Mutating a nanobody against a Rhizopus APSES-type domain protein

The target was the HTH APSES-type domain-containing protein from Rhizopus, possibly just one domain of it: MDLNHSRPSLNVVDWEHENTACYQIEARDICVSRRQDNDMVNCTKLLNLAGLSRTRREAILNDEGHRVVARVGSMALKGVWLPLDRAKYLAETYGLTDLLYPLLVNDPSNFLSSQSN

The starting nanobody, numbered sequentially along its chain like the target, was: QVQLQESGGGLVQAGGSLRLSCAASGGTSRIKEMAWFRQAPGKAREFAAGIRVRSDSTDYEDSVKGRFTISRDNAKNTMYLQMNSLKPEDTAVYYCAAAVIVRSPSFSPEEEYNYWGKGTQVTVSS

All structures and outcomes here were computed rather than measured, so they are plausible but unverified predictions.

Round 1, S55R+I101Y, was worth a look because it was predicted to impair binding severely. The binder's Ser55 in CDR2 had hydrogen-bonded to target Asp107, while Ile101 in CDR3 lay against target Thr20, Ala21 and Gln36. Both replacements were bulkier and may have crowded these sites, but the variant could not be placed reliably, leaving the cause open. The starting design remained the incumbent.

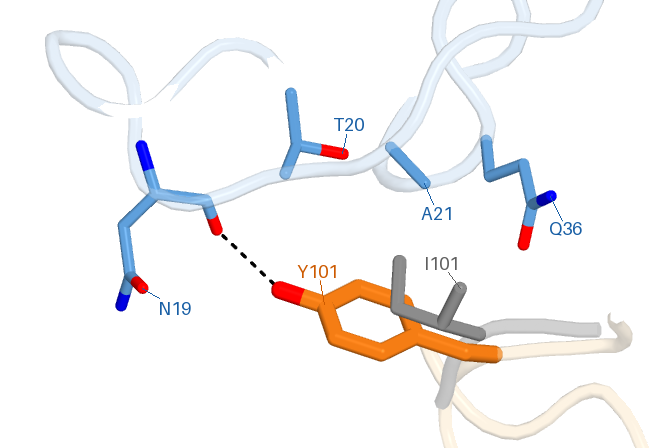
I101Y near target Thr20, Ala21 and Gln36, with the old side chain gray, the new one orange and target residues blue. In every panel, a dashed line is a polar contact in that particular model; the discussion ignores those that don't recur across predictions.

When R52L+V100T was introduced in round 2, the modelled complex was far weaker. The binder's Arg52 in CDR2 had made a hydrogen bond to target Ser109, which a leucine side chain cannot supply. Val100 in CDR3 had only grazed target Gln36. That made the arginine the likelier loss, though no dependable structure emerged to confirm it. Neither mutation was kept.

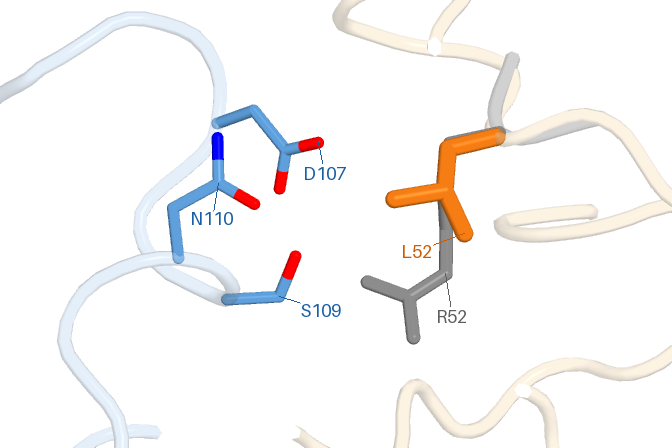
R52L laid onto the earlier pose, near target Asp107, Ser109 and Asn110.

Round 3 brought R54D+R103P+S104F, and predicted binding deteriorated sharply relative to the incumbent. The binder's Arg54 in CDR2 had formed a salt bridge with target Asp39, hydrogen-bonded to Asn106 and rested against Asp107, despite the nearby positive charge of Arg34. In CDR3, Arg103 had paired with target Asp14, and Ser104 had brushed Ser109 and Leu112. Removing both arginines and putting a negative charge near Asp39 plausibly explained the result, but no credible binding mode was found. The set was dropped.

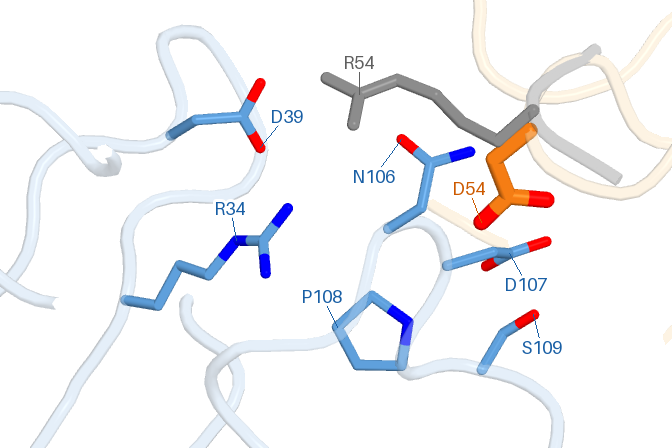
R54D laid onto the earlier pose, near target Arg34, Asp39, Asn106 and Asp107.

The R54L+I101S+P105N variant of round 4 lost much of its predicted affinity. In the binder, Leu54 had no charge to offer target Asp39, Ser101 had less nonpolar surface for Ala21, and Asn105 replaced a CDR3 proline that had leaned on Leu112. Any of these could have mattered, and the model settled on no clear arrangement. The incumbent stayed.

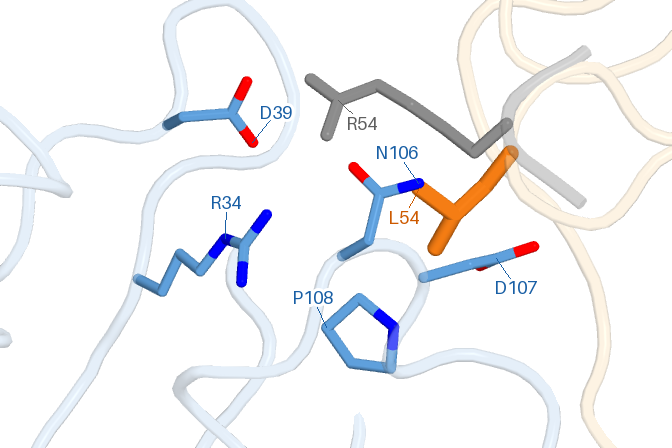
R54L laid onto the earlier pose, near target Asp39, Asn106 and Asp107.

Round 5 examined R54K+V102A, which greatly diminished computed binding. Lysine kept the positive charge but lacked arginine's broad guanidinium group, which can bond to several partners at once. The binder's Val102 in CDR3 had touched target Ser109 and hydrogen-bonded through its backbone to Gln36. Alanine could in principle keep that bond, though with less packing. With no trustworthy complex to inspect, the two effects could not be separated, and both mutations were discarded.

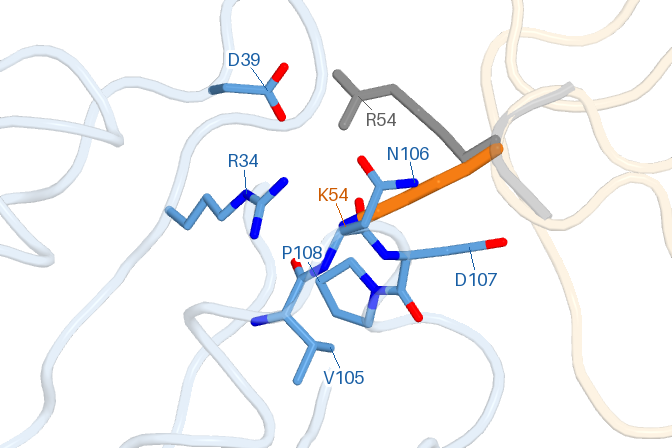
R54K laid onto the earlier pose, near target Asp39, Asn106 and Asp107.

With R54H+V100Q+S104W present in round 6, the binder's modelled hold loosened drastically. Histidine is shorter than arginine and mostly neutral, so it was probably a poor partner for target Asp39. The other mutations put larger side chains at lightly contacting CDR3 positions, where tryptophan especially might not have fitted. The placement was again uncertain, and the starting design stood.

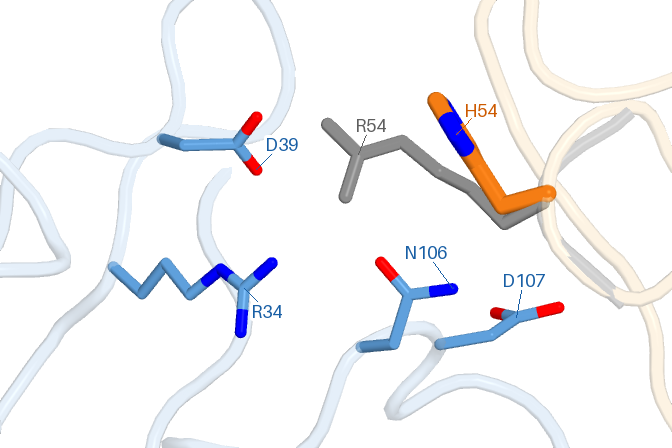
R54H laid onto the earlier pose, near target Asp39, Asn106 and Asp107.

In round 7, P105S+S106L+N114D deserved a look because it improved predicted binding. Where the binder's Pro105 had simply rested on target Leu112, Ser105 lay against Asn110 and hydrogen-bonded to the backbone of Leu112 and Ser114. It also made a backbone-to-backbone bond with target Ser113, whose backbone picked up a bond from the binder's Ser104 too. Leu106 reached target Ser114, a contact the old serine had lacked, while binder position 114 had no lasting contact before or after.

Unlike proline, serine has a backbone NH and a hydroxyl, which probably suited the exposed backbone of the target's C-terminal loop. No mutation could be credited alone, and all three entered the new incumbent.

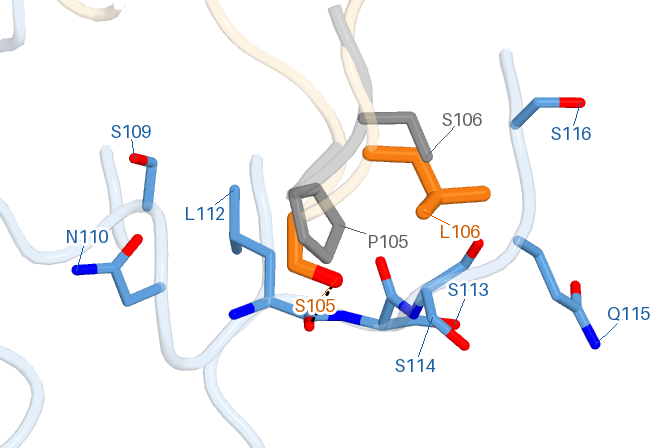
P105S+S106L beside target Asn110, Leu112, Ser113 and Ser114.

When S104G was introduced in round 8, the predicted complex was weaker. The binder's Ser104 had bonded to the backbone of target Ser113, whereas glycine only skimmed Ser109, Leu112, Ser113 and Gln115. The lost bond, perhaps together with a floppier CDR3, was the likely cost. Ser104 was retained.

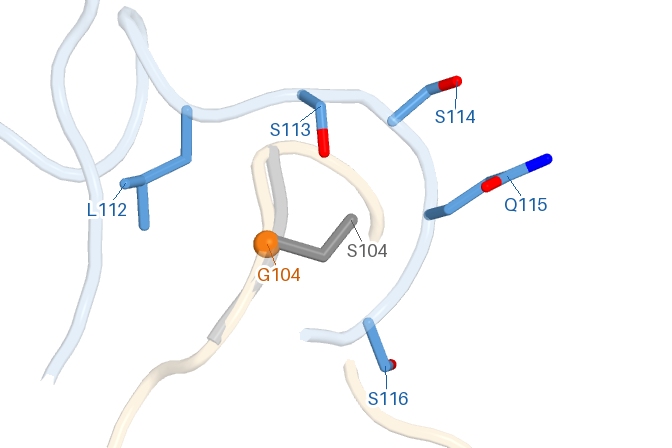
S104G beside target Leu112, Ser113 and Gln115.

For S104G+P109N+E112Q in round 9, computed binding deteriorated against the incumbent. The binder's Gly104 again lacked the bond to target Ser113. Further along CDR3, Asn109 came lightly against target Gln115 and Ser116, where proline had made no regular contact, and position 112 had none as either glutamate or glutamine. The binder's Arg52 gained packing with target Ser109 and a hydrogen bond to Asn110. Since S104G had hurt by itself, it may have accounted for the decline. The set was not adopted.

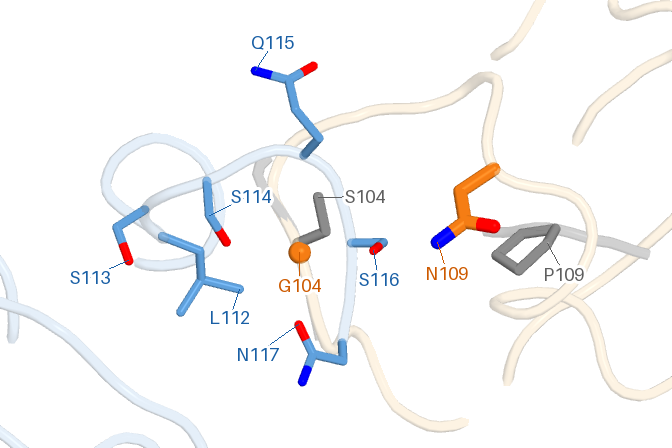
S104G+P109N beside target Leu112, Ser113, Gln115 and Ser116.

The S57N variant in round 10 kept about the same predicted affinity. The binder's Ser57 in CDR2 had hardly reached target Asn110, and the longer asparagine hydrogen-bonded to it. An exposed hydrogen bond often just replaces one to water, which may be why it added so little. The incumbent was unchanged.

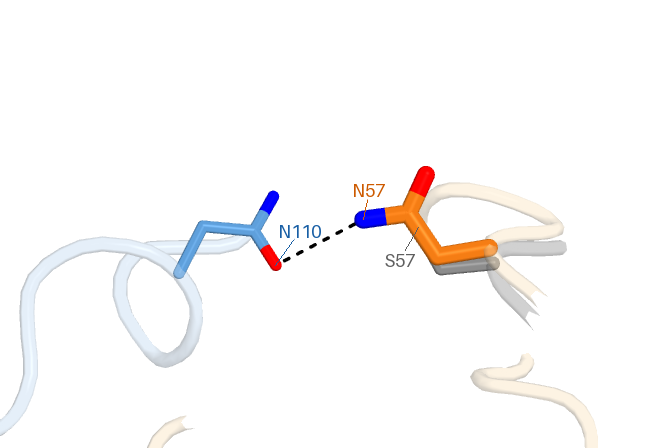
S57N beside target Asn110.

Round 11 examined K32M+S57N, and modelled binding was enhanced. The binder's Lys32 in CDR1 had lain along target Gln36 and hydrogen-bonded to its backbone. Methionine gave up that bond but nestled against both Gln36 and Tyr23, and Asn57 again bonded to target Asn110. Elsewhere, the binder's Arg30 gained a bond to the backbone of target Asn19, while Arg54 lost its side-chain bonds to Asn106.

Because S57N alone had been neutral, K32M appeared to make the difference, at least alongside Asn57. A flexible nonpolar side chain presumably suited this patch better than a charged one. Both mutations were carried forward.

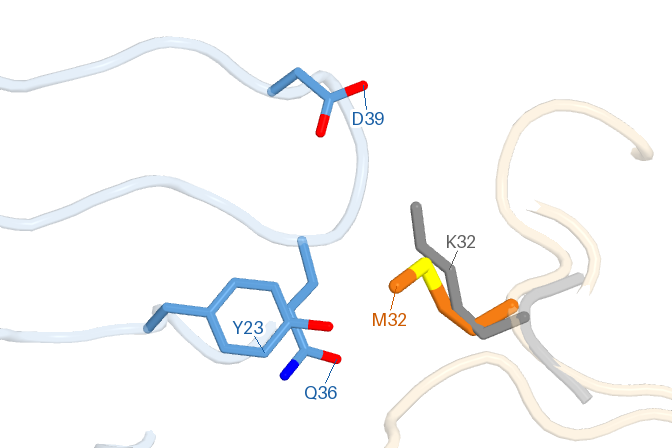
K32M beside target Tyr23 and Gln36.

With P109N present in round 12, the binder's predicted hold tightened. Its new Asn109 made only glancing contact with target Ser114 and Ser116, too little to explain the gain, but other contacts shifted. The binder's Met32 met target Asp37, Arg52 formed a salt bridge with Asp107, and Arg54 bonded to the backbone of Asp37. Arg54 also moved away from target Arg34 and lost its backbone bond to Asn106, and the bond from Arg30 to target Asn19 disappeared.

Removing the proline may have let CDR3 relax and the binder reseat. The result also suggested that the other mutations had masked this benefit in round 9. This variant became the incumbent.

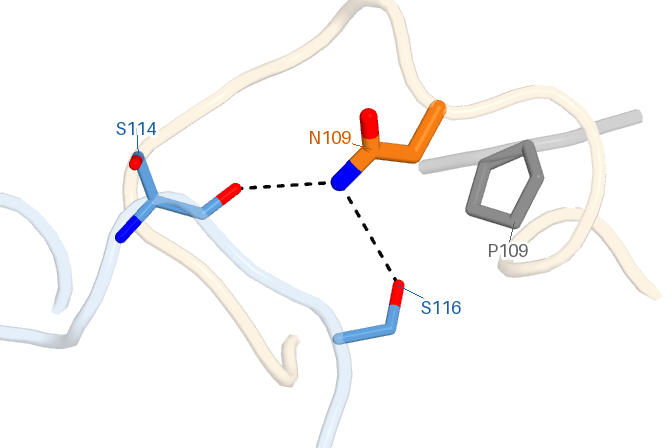
P109N beside target Ser114 and Ser116.

Round 13, R54Y+I101F, merited a look because it badly impaired predicted binding. The binder's Arg54 had by then been lying along target Asp37, Asn38 and Asp39, still salt-bridged to Asp39, and Ile101 had sat against Ala21. Tyrosine could not replace the charge, and phenylalanine may have been too large, like the tyrosine in round 1. No convincing complex was available to check either idea, and both were rejected.

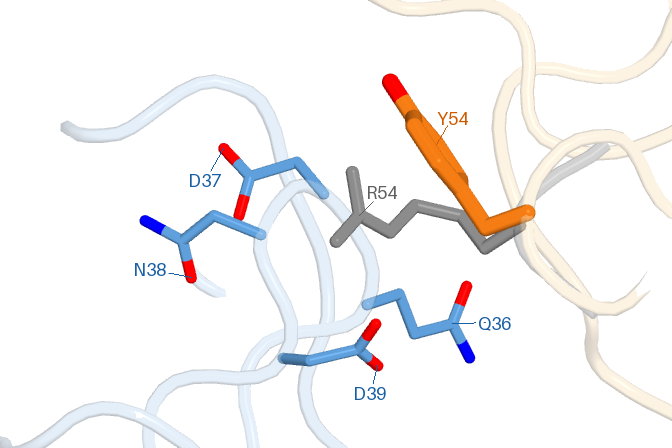
R54Y laid onto the earlier pose, near target Asp37, Asn38 and Asp39.

When M32H was introduced in round 14, the computed complex was weaker. The binder's Met32 had touched target Gln36 and Asp37. Histidine kept to Gln36 and bonded to its backbone, much as lysine had. The binder's Arg52 lost its salt bridge with target Asp107, and Arg54 left Asp37 for Asn106 and Asp107, back near the positive Arg34. Nonpolar packing at position 32 thus seemed more useful than that backbone bond, and methionine stayed.

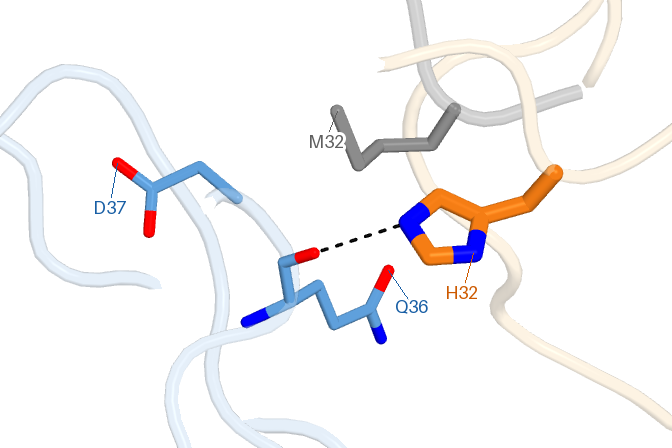
M32H beside target Gln36 and Asp37.

For R30Q+R54S in round 15, predicted binding deteriorated steeply, and the pair was set aside. The binder's Arg30 in CDR1 had held no persistent contact in the incumbent, so suspicion fell on Ser54, which was short and uncharged and could hardly engage target Asp37 and Asp39 as arginine had. This remained an inference, since the variant could not be positioned with confidence.

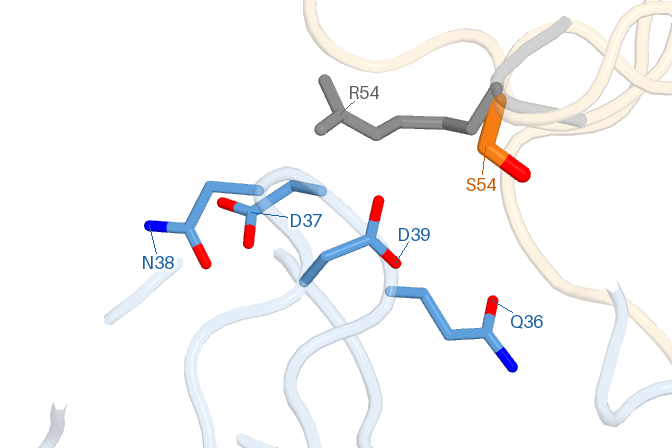
R54S laid onto the earlier pose, near target Asp37, Asn38 and Asp39.

The best design came from round 12 and carried K32M+S57N+P105S+S106L+P109N+N114D. It had a confidently modelled interface and was predicted to bind far better than the start: QVQLQESGGGLVQAGGSLRLSCAASGGTSRIMEMAWFRQAPGKAREFAAGIRVRSDNTDYEDSVKGRFTISRDNAKNTMYLQMNSLKPEDTAVYYCAAAVIVRSSLFSNEEEYDYWGKGTQVTVSS

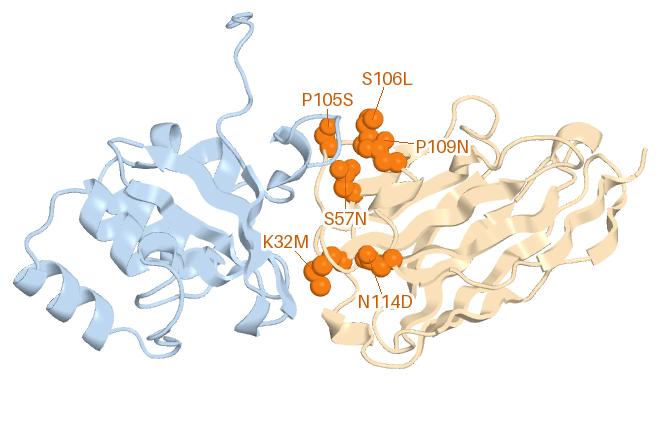
The whole final complex, with the target pale blue, the binder pale orange and side chains that differ from the start as orange spheres.

Overall, the predictions favored arginines facing the target's acidic residues, with the binder's Arg54 at Asp39, Arg52 at Asp107 and Arg103 at Asp14. Every variant lacking Arg54 fared far worse, even with lysine, although each carried other mutations too. Small polar Ser55 and Asn57 added hydrogen bonds to target Asp107 and Asn110. Around target Ala21, Gln36 and Asp37, the model favored nonaromatic, nonpolar side chains in the binder's Met32, Ile101 and Val102, the last bonding to Gln36 through its backbone.

Along the target's C-terminal loop, the predictions favored serines at binder positions 104 and 105, with Ser105 bonding to the target backbone, Leu106 alongside, and asparagine over proline at 109. They argued against glycine at 104 and histidine or lysine at 32 and, less certainly, against replacing the interface arginines or adding bulk at 55, 101 and 104.